The starting design is an 84-residue helical minibinder that lies across a largely basic face of its target, the protein component of ribonuclease P from Cyanobacteriota.

Target sequence: MGLPKAYRLKHRQDFQSVYRRGRSERGCFILLRVLPAPEDRSLPSRVGIVVSKKVSKHAVTRNRIKRRLRSVWKHLSPRIATGWRVVVSARSGAVECEYEDLLRELEELLKRVEVLYGHSRNHFL

Starting design: DEDEYASDYYQEQAALRMLLRDEIMQKTGSEAAAQKFIEIADAKYLPLGKKQPYLSDKVQKELEAIAAKIIKEALKENKKGGKQ

Here is the predicted structure of the unmutated complex.
Amino acid sequence: MGLPKAYRLKHRQDFQSVYRRGRSERGCFILLRVLPAPEDRSLPSRVGIVVSKKVSKHAVTRNRIKRRLRSVWKHLSPRIATGWRVVVSARSGAVECEYEDLLRELEELLKRVEVLYGHSRNHFL
Amino acid sequence: DEDEYASDYYQEQAALRMLLRDEIMQKTGSEAAAQKFIEIADAKYLPLGKKQPYLSDKVQKELEAIAAKIIKEALKENKKGGKQ
Repeated sequence: MGLPKAYRLKHRQDFQSVYRRGRSERGCFILLRVLPAPEDRSLPSRVGIVVSKKVSKHAVTRNRIKRRLRSVWKHLSPRIATGWRVVVSARSGAVECEYEDLLRELEELLKRVEVLYGHSRNHFL
Repeated sequence: DEDEYASDYYQEQAALRMLLRDEIMQKTGSEAAAQKFIEIADAKYLPLGKKQPYLSDKVQKELEAIAAKIIKEALKENKKGGKQ
């Protein structure tokens, strides 16, 4: 159904801090924004997946994009570093792209901000 | 629909604010303009992450208008500088 609760960005204040203080990377389909959470450095990174009405007026379309991005995140999760707060925002190009396009781009963006590694990155002391 | 602290309403406003901030950056190249949007949106509609009723069509149009005004002003400054 959705992501396990341990991987979800839950608190409104966490969204606020990522929005105000995070670092952004942009692709054709995804706007990625990340913020380190050093107080949680050994916990799984948490993600909020958001799709604005600017991307599509149709809730069915927005929910489909969310489901696809949750699936992409879940697929990448063994390789995602601990200790990050992440927001994944769909751009309008996400309406027409394939799952594999979203996977390729999210993987690339996460590598660019050094949140994604080959195999699960254990924090070396 | 697996609802959390950040309801669909907060997520929709967060998505909109992030996209509008990004549009300002794309069109102007100005971090100062993007920061101005953050400050105006926080002042008018409370900071993202505080308890808010939801994103209405009116609030969406107002946020879009704020971003458009900031873009226009920043591009006018670029044009003025380019003329000189």

The binder's first helix rests on the target's Tyr19, Leu31, Val50 and Val87. Around this patch, acidic binder side chains pair with the target's Arg8, Arg20, Arg26 and Lys54. All structures and outcomes here are computed predictions, not measurements. Each trial is compared with the working design, the best so far, and changes carry forward only where stated.

Trial 1. Suppose the budget covers only variants that improve binding. Does E4D with Y10W qualify?

Result: It doesn't; predicted binding is about flat. Shortening the binder's loop residue Glu4 to aspartate loses its salt bridge with target Arg8. In the first helix, Trp10 keeps tyrosine's contact with target Arg12 and also reaches Phe15. The effects may cancel, or both may be small.

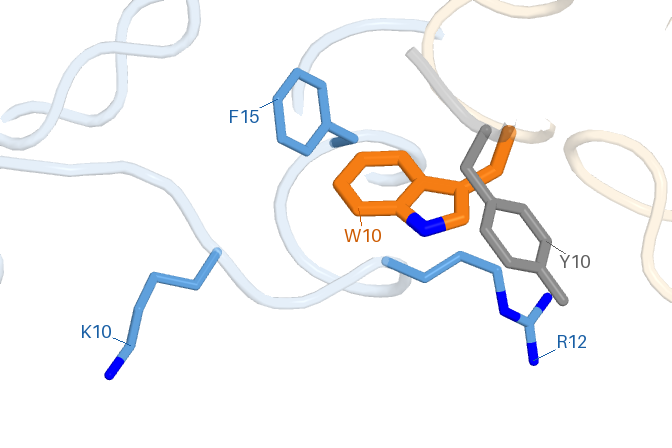
Y10W, with the old side chain in gray, the new one in orange, and target Lys10, Arg12 and Phe15 in blue. The close-ups each come from a single predicted structure, whose polar contacts are dashed; a bond that most other predictions lack is treated as absent in the text.

Trial 2. How does Y5A alter the way the binder recognises the target?

Result: Modelled recognition is essentially unchanged. Neither tyrosine nor alanine at this loop position holds a steady target contact here, so there is probably little to lose. Nearby, binder Asp3 gains a salt bridge with target Arg8.

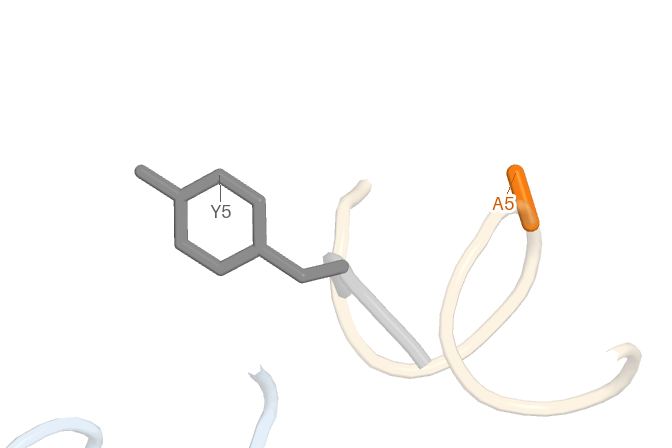
Y5A, with the old binder laid onto the new pose and no target residue near enough to draw.

Trial 3. Would you expect E39D to loosen the binder's hold on the target?

Result: No, the predicted hold tightens, and E39D enters the working design. Both acids form a salt bridge from the second helix to target Arg20, while elsewhere binder Glu12 gains contact with target Lys53. The shorter side chain may hold its charge more steadily, but the contacts do not settle the cause.

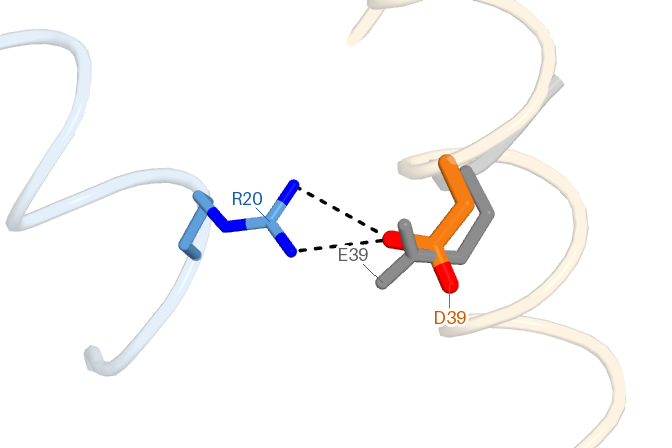
E39D beside target Arg20.

Trial 4. Is D22S positive, negative or null for affinity?

Result: Strongly negative, by prediction. Asp22, in the binder's first helix, touches target Leu31 and forms a salt bridge with Arg26. Serine keeps only the Leu31 contact, which suggests that the charge pair matters.

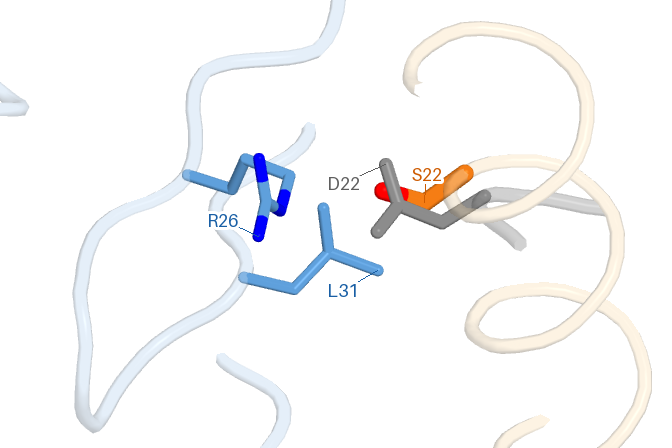
D22S with target Arg26 and Leu31.

Trial 5. Does M25Q with F37Y earn a place in a budget reserved for better binders?

Result: No; computed binding stays about level. Binder position 25 only grazes target Arg26, and position 37 only grazes Tyr19, both before and after. A new hydrogen bond from binder Arg21 to the backbone of target Tyr19 brings no evident benefit.

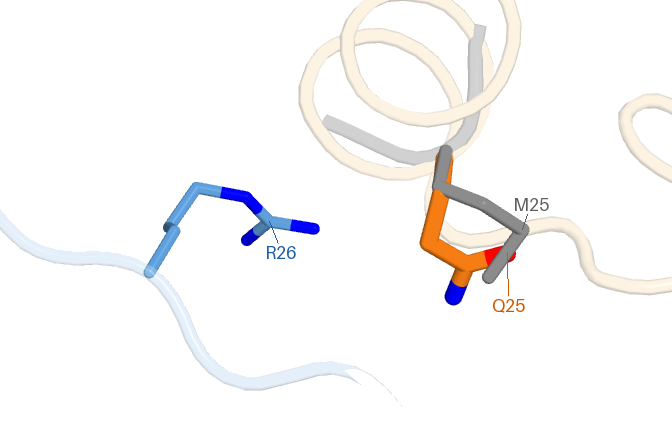
M25Q near target Arg26.

Trial 6. What does K51W do to recognition of the target?

Result: Predicted recognition worsens. Lysine and tryptophan alike scarcely reach target Arg12 from the second helix, so the cost may be indirect. Binder Leu48 loses its backbone hydrogen bond to target Gln16, and binder Met18 shifts from target Tyr19 to Leu31 and Arg33.

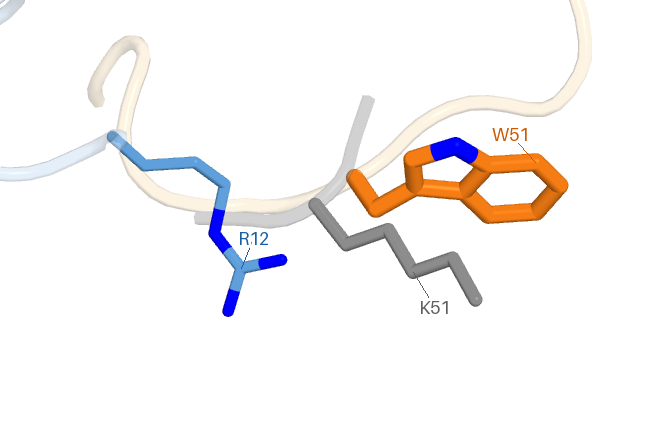
K51W near target Arg12.

Trial 7. Would Y5E with Q26E loosen the binder's grip?

Result: Yes, it loosens in the model. In the working design, binder Tyr5 now lies against target Lys10 and its backbone hydrogen-bonds to Arg12; glutamate does neither. Glu26, in the first helix, stays against target Arg26 and adds a salt bridge with Arg91. The loop's losses may outweigh that gain, though neither change is tested alone.

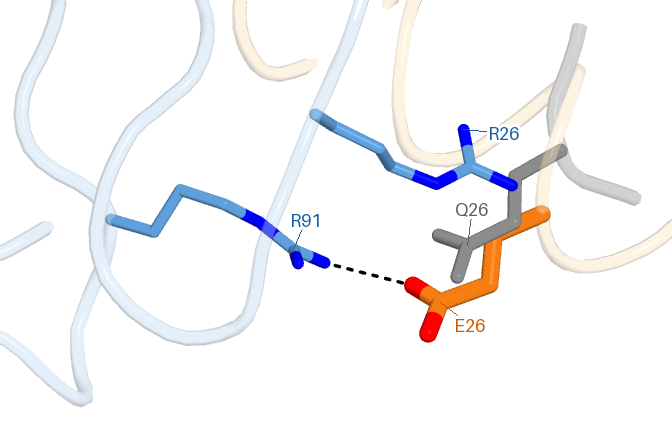
Q26E with target Arg26 and Arg91.

Trial 8. How would you rate E12W for affinity: positive, negative or null?

Result: Negative, with a large predicted drop. Glu12, in the binder's first helix, sits against target Ser52 and Lys53 and hydrogen-bonds to the Lys53 backbone. The variant cannot be placed reliably on the target, so its contacts are unknown. Tryptophan may be too bulky beside this target loop.

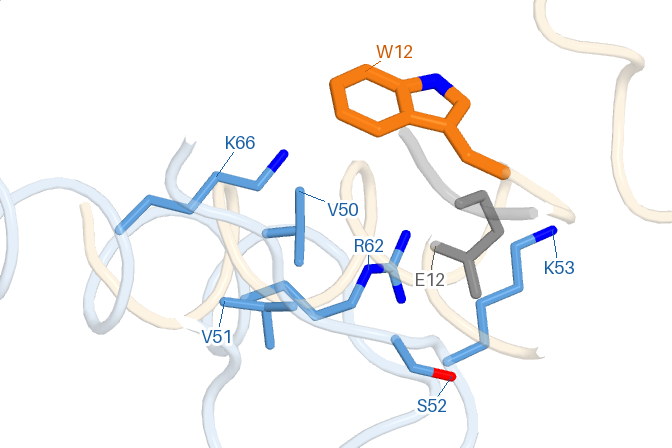
E12W laid onto the earlier design's pose, with target Val50 through Lys53, Arg62 and Lys66.

Trial 9. If only improved binding justifies the expense, does Y5D with Q26Y qualify?

Result: It doesn't; expected binding goes down. Binder Asp5 gives up the contacts with target Lys10 and Arg12, while Tyr26 leans on target Arg26 as glutamine did. The resemblance to trial 7 points toward position 5, without isolating it.

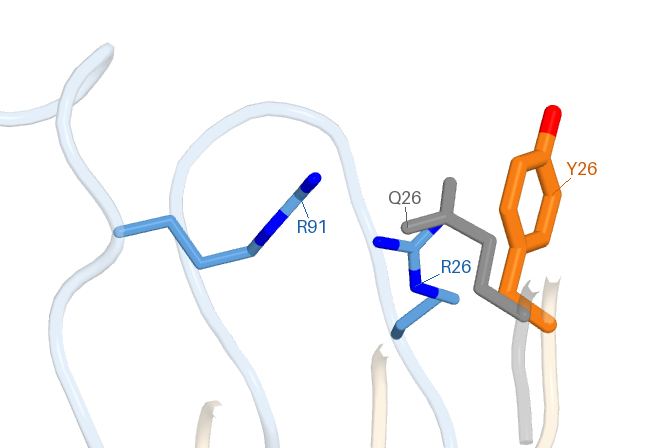
Q26Y with target Arg26 and Arg91.

Trial 10. How does A6W affect recognition?

Result: Recognition is predicted to worsen. The binder's loop residue Ala6 touches target Phe15 and makes a backbone-to-backbone hydrogen bond with Lys10. Tryptophan touches Phe15 and Arg12 but loses that bond. A small side chain probably lets the two backbones approach closely.

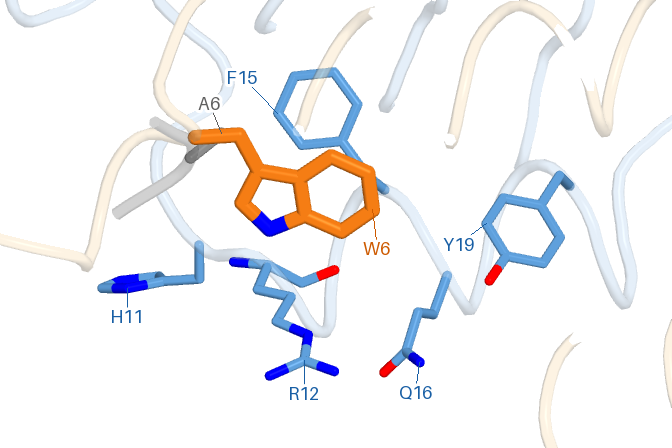
A6W among target His11, Arg12, Phe15, Gln16 and Tyr19.

Trial 11. Would you expect Y5Q with E12W to weaken the hold?

Result: Yes, the modelled hold is far weaker. Binder Gln5 loses tyrosine's contacts, and Trp12 touches target Lys53 without the hydrogen bond or the Ser52 contact. Binder Leu48 also leaves target Gln16. E12W alone did comparable harm in trial 8, so it could account for much of this.

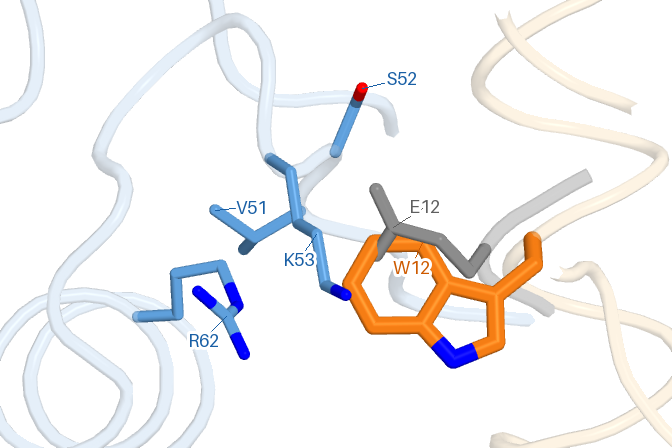
E12W with target Val51, Ser52, Lys53 and Arg62.

Trial 12. Is L16H with D22L positive, negative or null for affinity?

Result: Strongly negative in the model. In the first helix, histidine keeps leucine's contact with target Lys54. Binder Leu22 still touches target Arg26 but cannot pair with its charge, and it leaves Leu31. As with D22S, the missing salt bridge is a likely cause, although L16H may contribute.

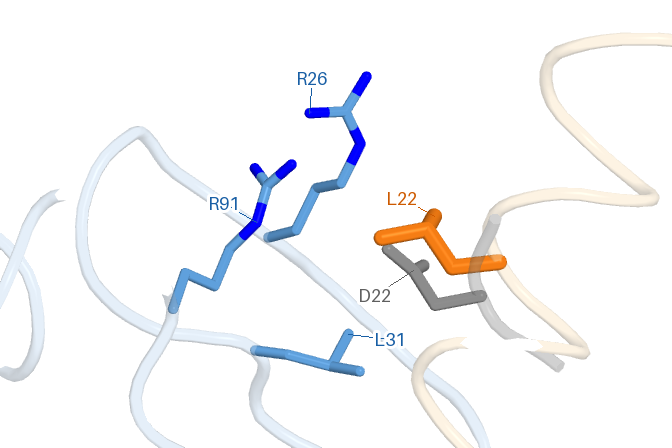
D22L with target Arg26, Leu31 and Arg91.

Trial 13. On a budget limited to stronger binders, does E64W make the cut?

Result: It doesn't; predicted binding falls sharply. Glu64, in the binder's third helix, forms a salt bridge with target Lys54, whereas tryptophan merely rests against it. Binder Glu12 also stops packing against target Lys53, and binder Leu48 parts from target Gln16. Bulk seems a poor substitute for charge here.

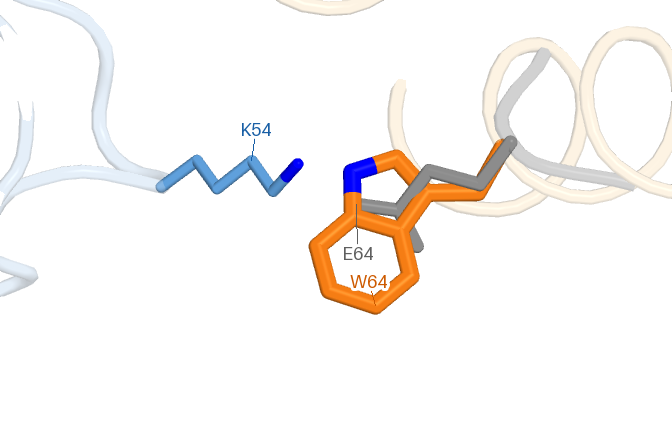
E64W beside target Lys54.

Trial 14. How does M18Q alter recognition of the target?

Result: Computed recognition worsens. Met18, in the binder's first helix, nestles against target Tyr19 and Val87. Glutamine keeps Tyr19 and hydrogen-bonds to target Arg33, but loses Val87. This partly hydrophobic patch appears to suit a flexible nonpolar side chain better than an amide.

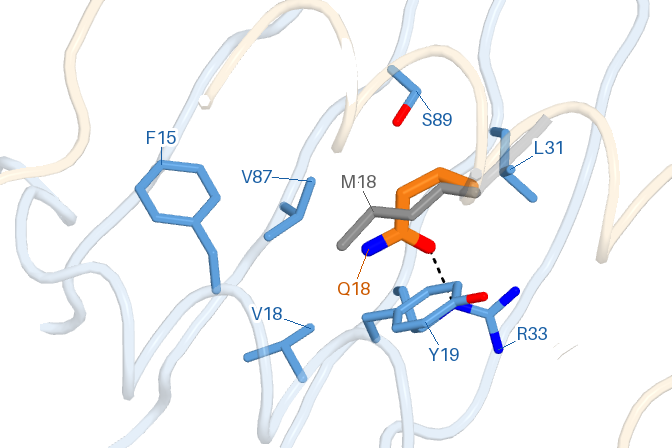
M18Q with nearby target residues including Tyr19, Leu31, Arg33 and Val87.

Trial 15. Would A6Q with D39W loosen the binder's hold?

Result: Yes, it is predicted to loosen. Binder Gln6 trades alanine's Lys10 backbone bond and Phe15 contact for a hydrogen bond to target Arg12. Binder Trp39 loses the salt bridge with target Arg20 and finds no lasting partner. Either change could be responsible.

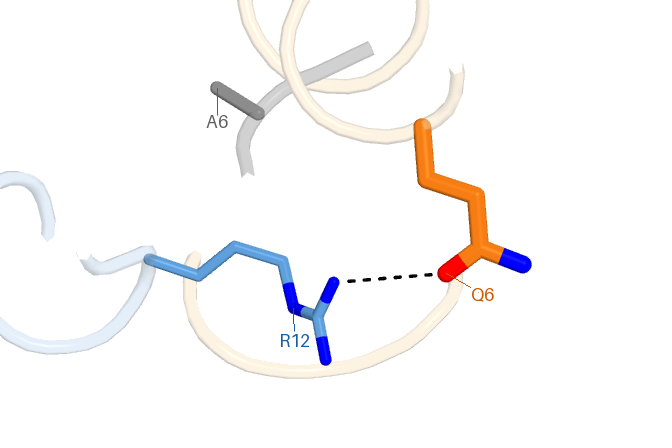
A6Q near target Arg12, with the old binder laid onto the new pose.

Trial 16. Does E12K rate as positive, negative or null for affinity?

Result: Negative, the model suggests. Binder Lys12 loses glutamate's contacts with the target loop and puts a positive charge close to target Lys53 and Arg62. Repulsion is a plausible explanation.

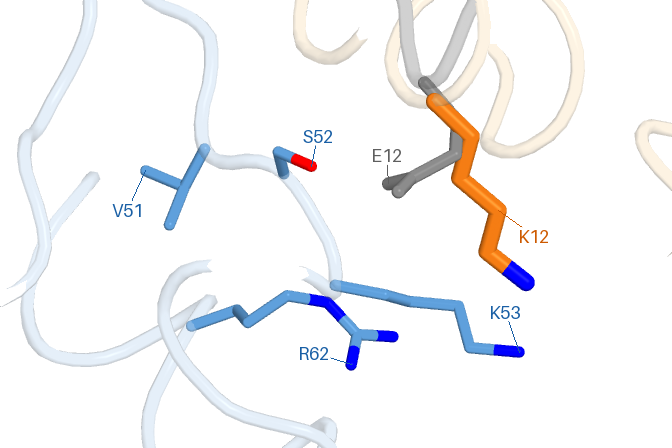
E12K with target Val51, Ser52, Lys53 and Arg62.

Trial 17. With funds only for improved binding, does E2Q with D22W qualify?

Result: It doesn't; computed binding drops steeply. The binder's loop residue Glu2 only brushes target Arg12, whereas Asp22 supplies the salt bridge to Arg26. The variant has no trustworthy pose from which to read new contacts, but the earlier replacements of Asp22 make D22W the likelier cause.

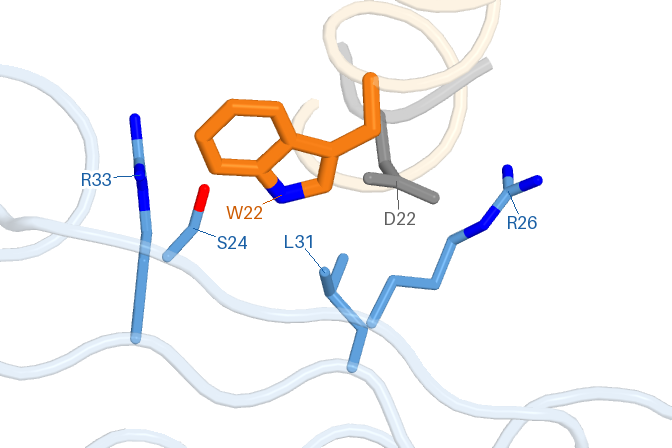
D22W with target Ser24, Arg26, Leu31 and Arg33.

Trial 18. How does E12Q with R17M affect the way the binder recognises the target?

Result: Predicted recognition improves, and both changes join the working design. Binder Gln12 has no steady target contact, while Met17, also in the first helix, lies against target Tyr19 as arginine did. Binder Ala14 gains target Phe15 and Tyr19, and Met18 gains Leu31, though binder Gln11 and Leu48 lose Val50 and Gln16 respectively. Removing a positive charge may help the helix settle on this basic surface, but neither change can be credited alone. Glu12's contacts seem dispensable in this combination, so bulk and repulsion better explain the earlier results there.

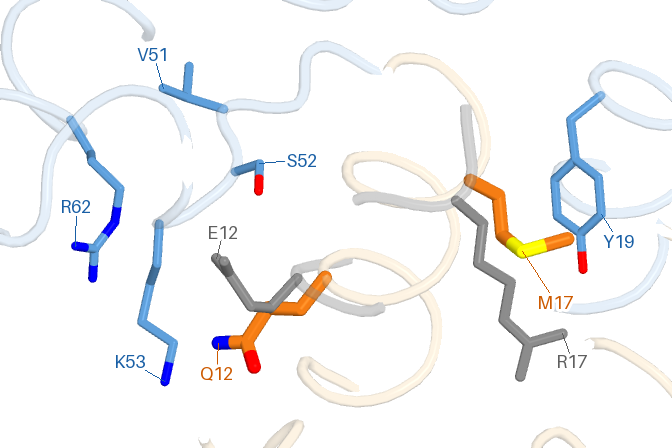
E12Q and R17M with target Tyr19, Val51, Ser52, Lys53 and Arg62.

Trial 19. Would you expect Y5W with M17S to loosen the grip?

Result: Yes, the predicted grip loosens greatly. In the working design, binder Tyr5 touches target Lys5, Arg8 and Lys10; tryptophan keeps only Arg8. Binder Ser17 loses methionine's contact with target Tyr19, probably because it is too short. The two losses cannot be separated.

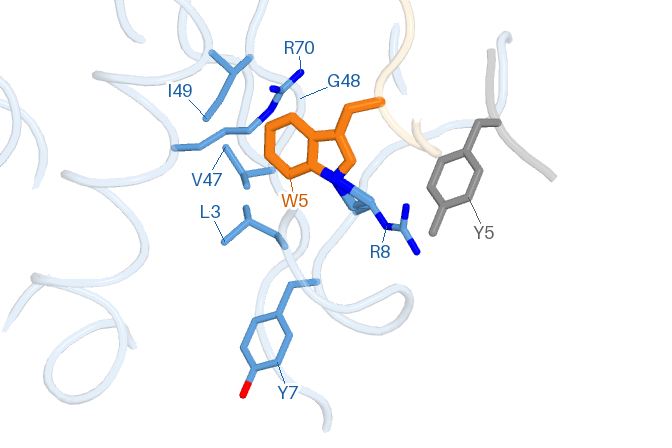
Y5W, with the old binder laid onto the new pose, among target residues including Leu3, Tyr7, Arg8 and Ile49.

The best design overall comes from trial 18. It carries E12Q, R17M and E39D, and is predicted to bind far better than the starting design.

Final design: DEDEYASDYYQQQAALMMLLRDEIMQKTGSEAAAQKFIDIADAKYLPLGKKQPYLSDKVQKELEAIAAKIIKEALKENKKGGKQ

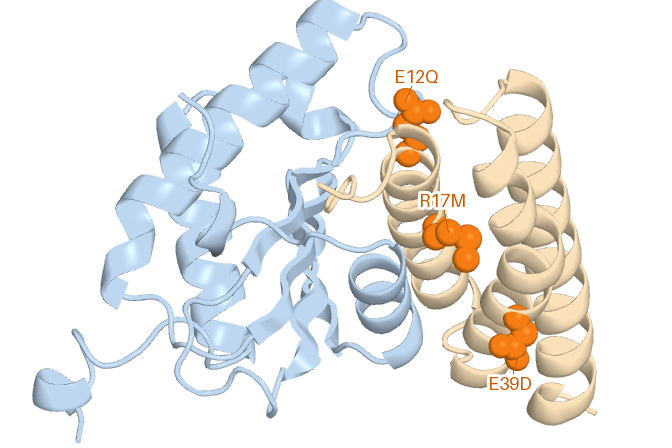
The whole final complex, with the target in pale blue, the binder in pale orange, and the side chains that differ from the start as orange spheres.

For this target, the predictions favor a nonpolar centre ringed by acids. At the centre, the binder's Ala14, Met17 and Met18 cover target Phe15, Tyr19, Leu31 and Val87. Methionine is preferred to glutamine at position 18, and it also appears to suit position 17, though that evidence comes from paired changes. Around them, binder Asp22 pairs with target Arg26, Glu64 with Lys54, and Asp39 and Asp42 with Arg20. The acids at 22 and 64 look especially costly to replace, and aspartate is favored over glutamate at 39.

In the binder's opening loop, the predictions favor a small residue at position 6 and, less certainly, tyrosine at 5 once it engages the target. They argue against tryptophan or a positive charge at position 12, where neutral glutamine is accommodated, and against tryptophan at 6, 51 or 64. Across these variants, keeping the central packing and the key charge pairs tends to serve predicted binding better than adding bulk.